Nanobody design against a DUF6265 domain-containing protein

Target, a DUF6265 domain-containing protein from Pseudomonadota: MIANIILLAGLGLAGPQEMPFGWLVGKWCTEPRGGRTTCETWEPMGSDQVMRGVTVTTSAKGARREPMRISGDAAGFVFHAEPAGQAATDFRAAAHDAAGQGITFVNAAHDYPQRIRYWREGEMLMAEISLADGGKPMRWAYRRVSR

Starting nanobody, numbered sequentially rather than by an antibody scheme: QVQLQESGGGLVQAGGSLRLSCAASERTDKIIAMGWFRQGPGKEREFAAAINLKIDITYYADSVKGRFTISRDNDKNTVYLQMNSLKPDDTAVYYCAASLESSKGSYLYDDEVDYWGQGTQVTVSS

Predicted starting complex, target first:
């Protein structure tokens, strides 16, 4: 009977540590609006504990790329924003805030945004920026793009 | 169809102040951001300040932060740029800009501007 106790506990202990963002992986685009389309592409979390992404806004004038990353550490996760023409900015989330198909990153010292949220609503990927208390929100809805 | 009309440019001594105004030719709920870009002699046009009209969040280039203030008229599609503590490096043609969309994040990028004003000259003498 030791195999039942040890095997059940051992198998239960091996829960994937890298799965918190599987729901975010892929290419996600807004509906075109005013001749513009914004897409976010997220790669799976790597063995280095970094999930790499990029936002590309495409218009008649060309494309603008804004790289981003989510990294993991002992305290949780950090969203690393590299907006074009601006200083890089980090937003933090605790590990328990990554449960389910959503996550909230905060940097209350930043002017705006102070909060970045991603979550799923059915087939949609939702993104929101706001003040830390949720005020002054702006929200985007993305559909997954094949390929 | 939307025309932007600027006013308030001119000549001022260093340390002085000017207030620029920009009025959209018609009110429309489709304009979500308005702001100012500037182009100094021999330089590329650069972002200076913007306001998101939906959420009243303001943005400033580092070079003007603390000295310039952008605001809006609640009843009109008019924005103002109060420029204090002016320096000779602030000498430029100032262009009003309006966008029907904003990118995710904080800046009004050049590729998101849908309407440009004609420009107004600001000259700061030493």
């Amino acid at each position: 009977m030791i195999a039942n106790i040890i095997l059940l506990a051992g198998l239960g202990l091996a829960g994937p540590q890298e799965m918190p963002f599987g729901w975010l992986v892929g290419k996600w685009c807004t509906e075109p609006r005013g001749g513009r389309t914004t897409c976010e592409t997220w790669e799976p979390m790597g063995s280095d504990q970094v999930m790499r992404g990029v936002t590309v806004t495409t218009s008649a004038k060309g494309a603008r790329r804004e790289p981003m990353r989510i990294s993991g550490d002992a305290a949780g996760f950090v969203f690393h924003a590299e907006p074009a023409g601006q200083a890089a900015t980090d937003f933090r989330a605790a590990a328990h805030d990554a449960a389910g198909q959503g996550i909230t990153f905060v940097n209350a010292a930043h002017d705006y945004p102070q909060r970045i949220r991603y979550w799923r609503e059915g087939e949609m990927l939702m993104a929101e920026i706001s003040l830390a208390d949720g005020g002054k929100p702006m929200r985007w809805a993305y559909r997954r793009v094949s390929r | 169809q939307v025309q932007l009309q600027e006013s308030g440019g001119g000549l001022v001594q260093a340390g002085g102040s000017l207030r620029l105004s920009c009025a959209a030719s018609e009110r429309t709920d489709k304009i979500i951001a308005m702001g100012w870009f500037r182009q100094g002699p021999g330089k590329e046009r650069e972002f200076a300040a913007a306001i998101n009209l939906k959420i009243d969040i303001t943005y400033y280039a580092d070079s003007v932060k603390g000295r310039f203030t952008i605001s809006r008229d609640n009843d009109k599609n008019t924005v103002y740029l109060q420029m204090n503590s002016l320096k000779p490096d602030d000498t430029a043609v100032y262009y009003c800009a309006a966008s029907l969309e904003s990118s995710k994040g904080s800046y009004l990028y050049d590729d998101e501007v849908d309407y440009w004003g004609q420009g107004t000259q600001v000259t700061v003498s030493s």

All structures and binding effects described here were predicted, not measured.

Trial 1. Owing to D56N and S103K, the modelled complex weakened greatly. Binder residue 56, in CDR2, lost its backbone hydrogen bond to target K136. In CDR3, the new lysine placed a positive charge near target R36, so repulsion may have contributed. The start remained the running best.

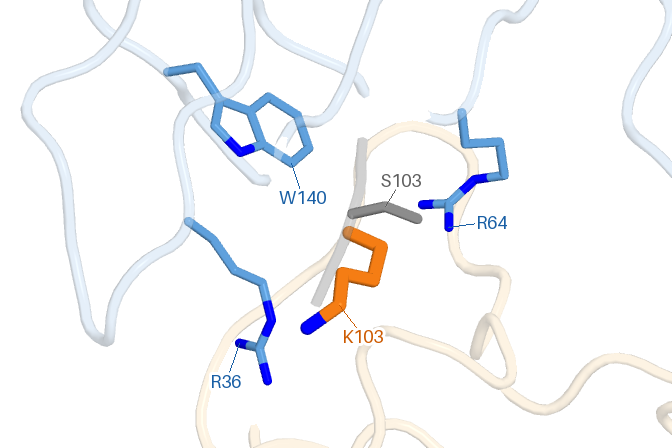
S103K near target R36, R64 and W140, with the old side chain gray, the new one orange and target residues blue. Only one of the repeated predictions is pictured each time, with dashes for its possible hydrogen bonds; the text goes by what most predictions agree on, which may be fewer bonds.

Trial 2. After I55L and D111G, predicted binding fell far below the running best. No reliable pose emerged, and both replacements were dropped. In CDR2, I55 had packed against target Y112, K136 and M138, while binder D111 in CDR3 had formed a salt bridge with target R64. Glycine could not supply that charge, a plausible cost.

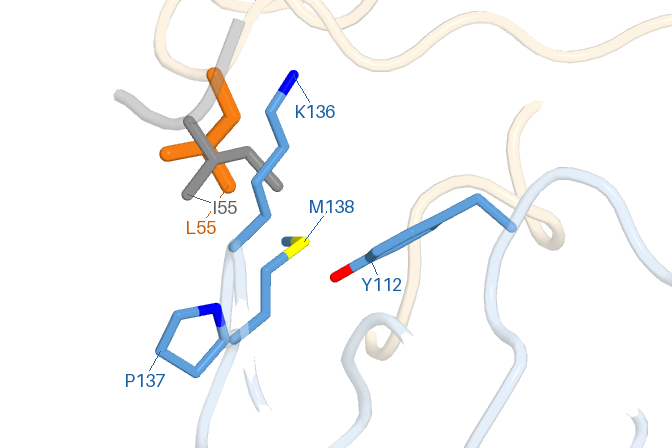
I55L with target Y112, K136, P137 and M138.

Trial 3. With I55V and G105P, predicted affinity was roughly maintained. The smaller valine kept its contact with target M138 but lost Y112 and K136. Proline in CDR3 lay against target M138 and W140, where glycine had made little contact. Gains and losses may have cancelled, and neither replacement was kept.

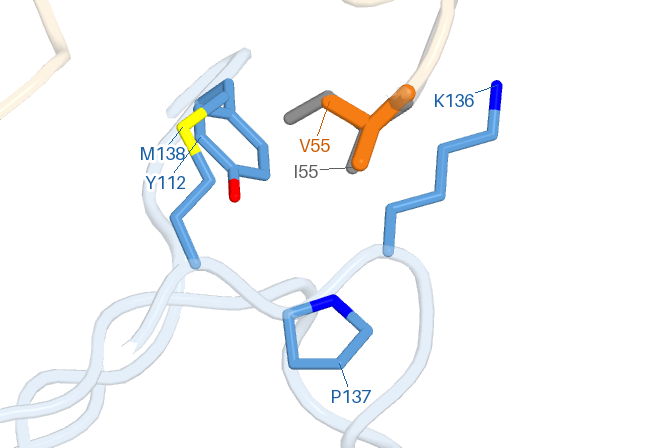
I55V with target Y112, K136, P137 and M138.

Trial 4. With E101D and S102A in CDR3, the binder was expected to bind about as tightly. The shorter aspartate still touched target R33 but lost the salt bridge, while residue 102 only grazed the target before and after. That bridge seemed dispensable here, and the start was retained.

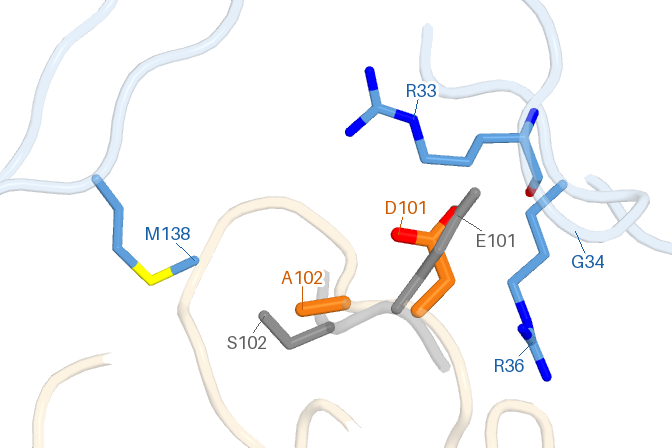
E101D and S102A with target R33, G34, R36 and M138.

Trial 5. The predicted effect of I57Y and K104L on binding was negative. Tyrosine in CDR2 gained a hydrogen bond to target D111 but lost isoleucine's packing on K136. Leucine in CDR3 preserved contact with target W140 but gave up lysine's salt bridge to E40 and hydrogen bond to Y118. Hydrophobic contact alone may have been insufficient at 104. The pair was discarded.

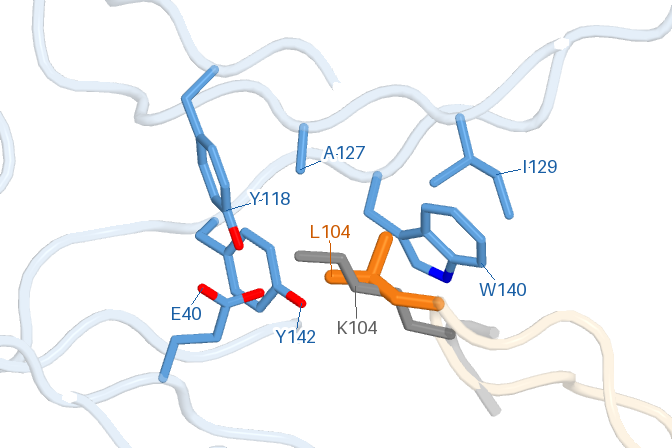
K104L with target E40, Y118, A127, I129, W140 and Y142.

Trial 6. Owing to E101D and G105N, the modelled complex strengthened, and this design became the running best. Neither new residue made much contact: D101 lost the salt bridge to target R33, and N105 only brushed M138 and W140. Nearby, binder S102 gained packing on target R36, and S103 a hydrogen bond to T30. The benefit may have come through the arrangement of CDR3, but neither replacement was tested alone.

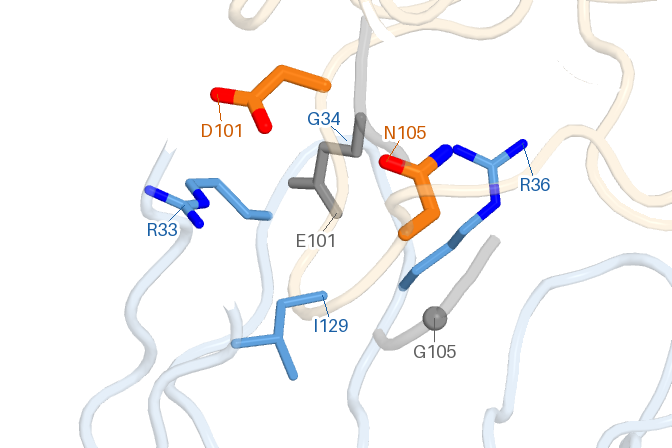
E101D and G105N with target R33, G34, R36 and I129.

Trial 7. After N52L and I57M in CDR2, modelled binding moved sharply downward. The nanobody adopted a different pose, with M57 against target K27, T41 and R147, whereas I57 had rested on Y112 and K136. Losing that packing may have destabilized the original arrangement. Neither replacement was carried forward.

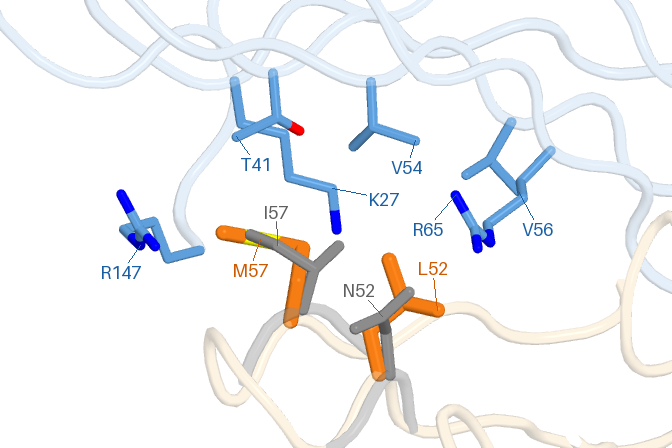
I57M and N52L with target K27, T41, V54, V56, R65 and R147, the old binder laid onto the new pose.

Trial 8. Next came N52R and Y107W, and predicted affinity worsened greatly. Arginine packed on target M138, which asparagine had hardly reached, and tryptophan in CDR3 kept tyrosine's contact with Q86. However, binder S102 and S103 lost their recently gained contacts with target R36 and T30. The larger side chains may have disturbed the loop's fit, and both were dropped.

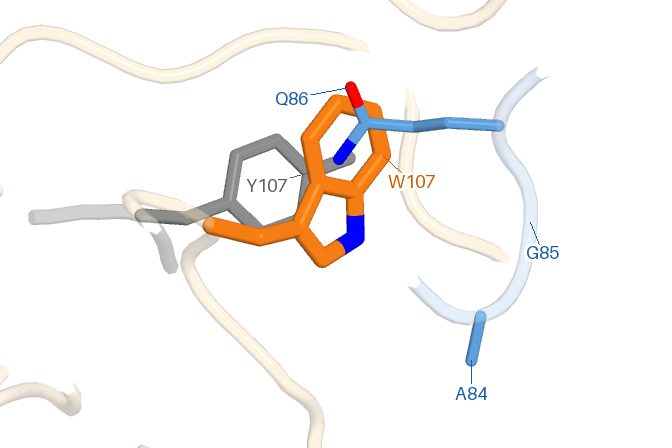
Y107W with target A84, G85 and Q86.

Trial 9. With I55Q and S102P, the binder was expected to bind more tightly, making this the running best. Q55 gave up isoleucine's packing on target Y112 and M138, but formed a backbone hydrogen bond to K136 and a hydrogen bond to the backbone of P137. P102 lost serine's hydrogen bond to target R33, yet in the shifted pose binder D101 gained a salt bridge to R36. Glutamine's polar reach and proline's stiffness could both have helped.

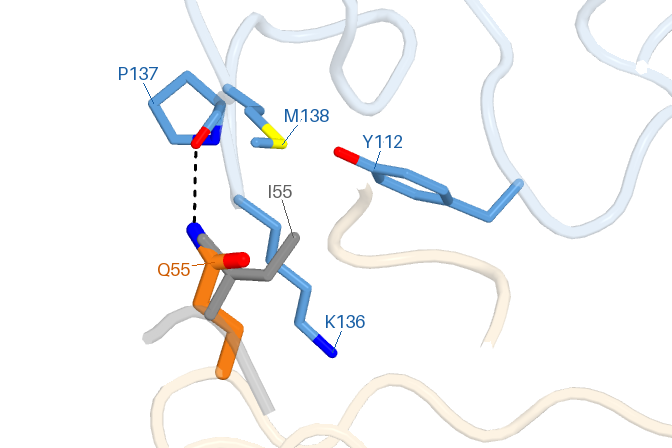
I55Q with target Y112, K136, P137 and M138.

Trial 10. The computed effect of K104G and S106Q in CDR3 was strongly negative. Glycine removed the salt bridge that K104 had by then formed with target E66. Glutamine lay against target P113 and I129, losing serine's backbone hydrogen bond to Q86 and its packing on Y112. Either loss could have mattered, and the running best stood.

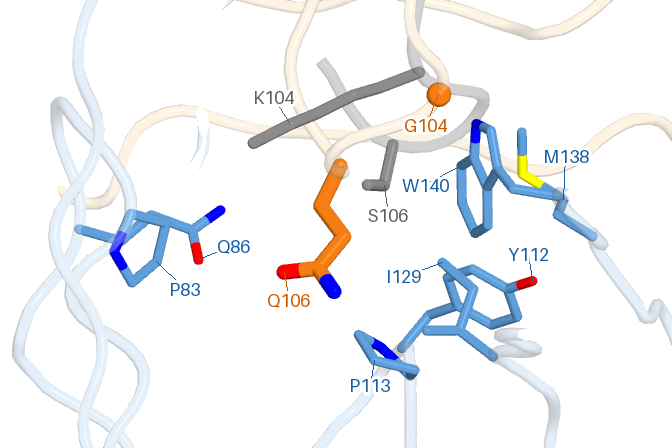
S106Q and K104G with target P83, Q86, Y112, P113, I129, M138 and W140.

Trial 11. Owing to A33L and S106Q, the predicted complex weakened considerably. Residue 33, in CDR1, had no steady target contact in either form. Q106 again left target Q86 and Y112, this time for I129 and M138. The pose shifted, breaking the salt bridges from binder D101 to target R36 and from binder K104 to target E66. Extra bulk at either position may have been responsible, and neither replacement was kept.

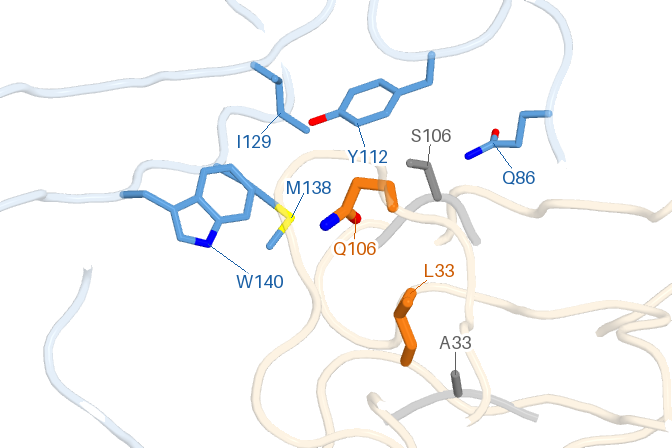
S106Q and A33L with target Q86, Y112, I129, M138 and W140.

Trial 12. After S103L and Y109L in CDR3, predicted binding dropped steeply. The variant had no dependable pose and was set aside. S103 had hydrogen-bonded to target R64, while Y109 had packed on R64 and A84 and hydrogen-bonded to E66 and the A84 backbone. Leucine lacked the hydroxyl of either residue and probably suited this charged surface poorly.

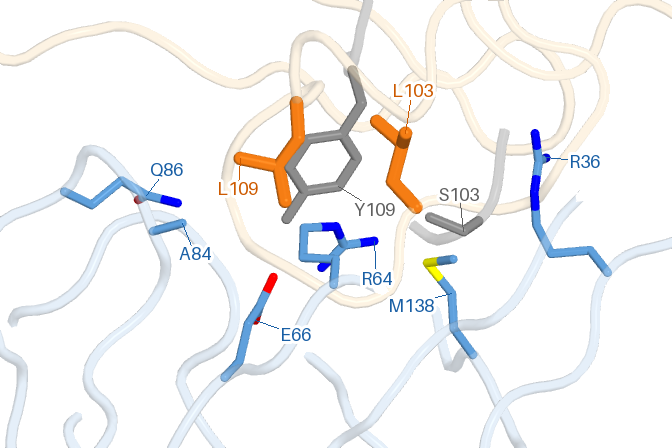
Y109L and S103L with target R36, R64, E66, A84, Q86 and M138.

Trial 13. With S106Q and Y107H, computed affinity worsened markedly. Q106 kept its contacts with target Q86 and Y112 this time, while H107 retained Q86 but lost tyrosine's hydrogen bond to the G85 backbone. The pose shifted, and binder K104 exchanged target E66 for E40. Glutamine at 106 had again accompanied a large loss, suggesting that it fitted less well than the small serine. The pair was discarded.

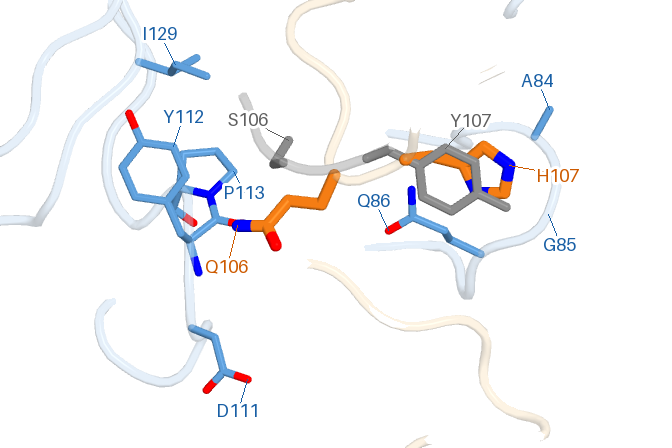
S106Q and Y107H with target A84, G85, Q86, D111, Y112, P113 and I129.

Trial 14. With Y107H and L108I in CDR3, the binder was expected to bind more tightly, and it became the running best. Histidine packed on target A84 in place of tyrosine's contacts with G85 and Q86. Residue 108 made no lasting target contact before or after. The contacts did not explain the gain, but histidine's presence here further implicated S106Q in the previous loss.

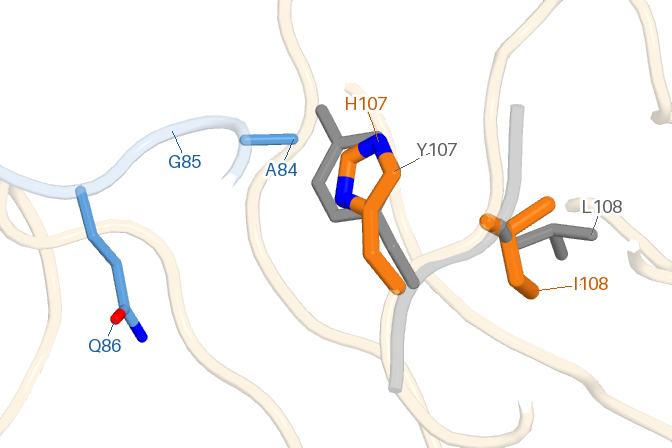
Y107H and L108I with target A84, G85 and Q86.

Trial 15. The predicted effect of K104F and E112Y in CDR3 was strongly negative. Phenylalanine lost lysine's salt bridge to target E66 and its packing on W140. The new tyrosine made hydrogen bonds to target R36 and T57, but gave up glutamate's salt bridges to R36 and R64, and the pose shifted. Neutral rings appeared to be poor substitutes for these charges, and neither was retained.

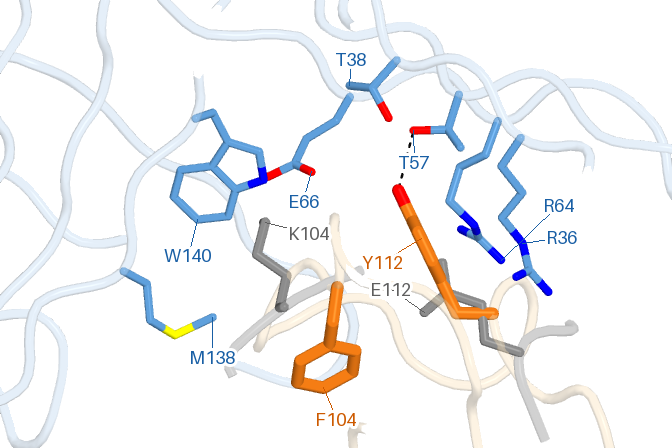
E112Y and K104F with target R36, T38, T57, R64, E66, M138 and W140.

Trial 16. Owing to Y59F and V113R, the modelled complex weakened greatly. No trustworthy pose was found, and the running best stood. Y59 in CDR2 had packed on target Q86 and hydrogen-bonded to the A84 backbone, a bond that phenylalanine's side chain could not make. V113 in CDR3 had lain near target K61, so arginine there may have introduced repulsion.

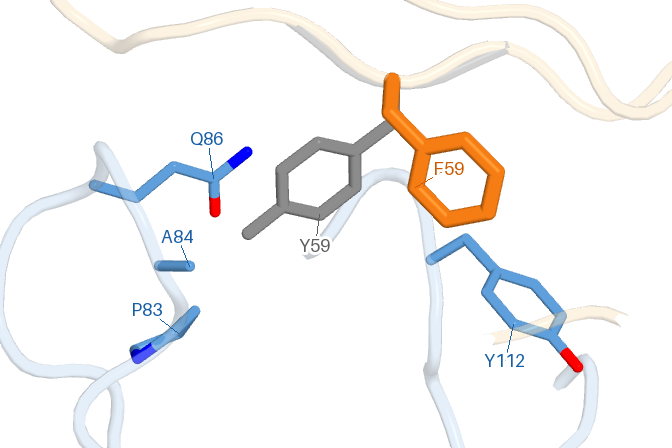
Y59F with target P83, A84, Q86 and Y112, the variant laid onto the earlier design's pose.

The overall best design came from trial 14 and carried I55Q, E101D, S102P, G105N, Y107H and L108I. It had a confidently modelled interface and was predicted to bind far better than the start.

Final sequence: QVQLQESGGGLVQAGGSLRLSCAASERTDKIIAMGWFRQGPGKEREFAAAINLKQDITYYADSVKGRFTISRDNDKNTVYLQMNSLKPDDTAVYYCAASLDPSKNSHIYDDEVDYWGQGTQVTVSS

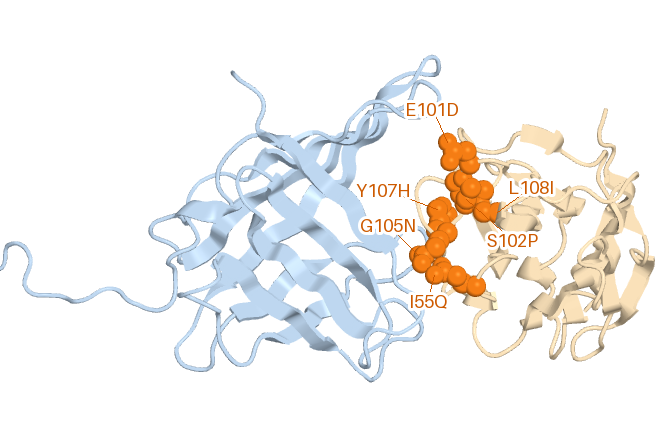
The final complex, with the target pale blue, the binder pale orange and side chains that differ from the start as orange spheres.

Because replacements came in pairs, preferences at single positions remained inferences. The predictions favored a CDR3 that matched the target's charges: acidic binder residues at 101, 111 and 112 facing target R33, R36 and R64, and lysine at 104 pairing with target E66 while packing on W140. Small serines suited binder positions 103 and 106, with proline at 102. In the final model, binder N105 hydrogen-bonded to target Y112 and the K136 backbone, H107 rested on target A84, and binder Y109 bonded to target E66.

In CDR2, the predictions favored glutamine at 55 beside target K136 and P137, isoleucine at 57 against target Y112 and K136, and tyrosine at 59 reaching the target's A84 backbone. The binder's framework added hydrogen bonds from Y60 and D62 to the target's G85–A87 loop, and a salt bridge from K65 to target D111. The predictions argued against new positive charges near target R36 or K61, larger side chains at binder positions 52 and 106, and replacing salt-bridging or hydrogen-bonding residues with glycine or hydrophobic ones at 103, 104, 109, 111 and 112.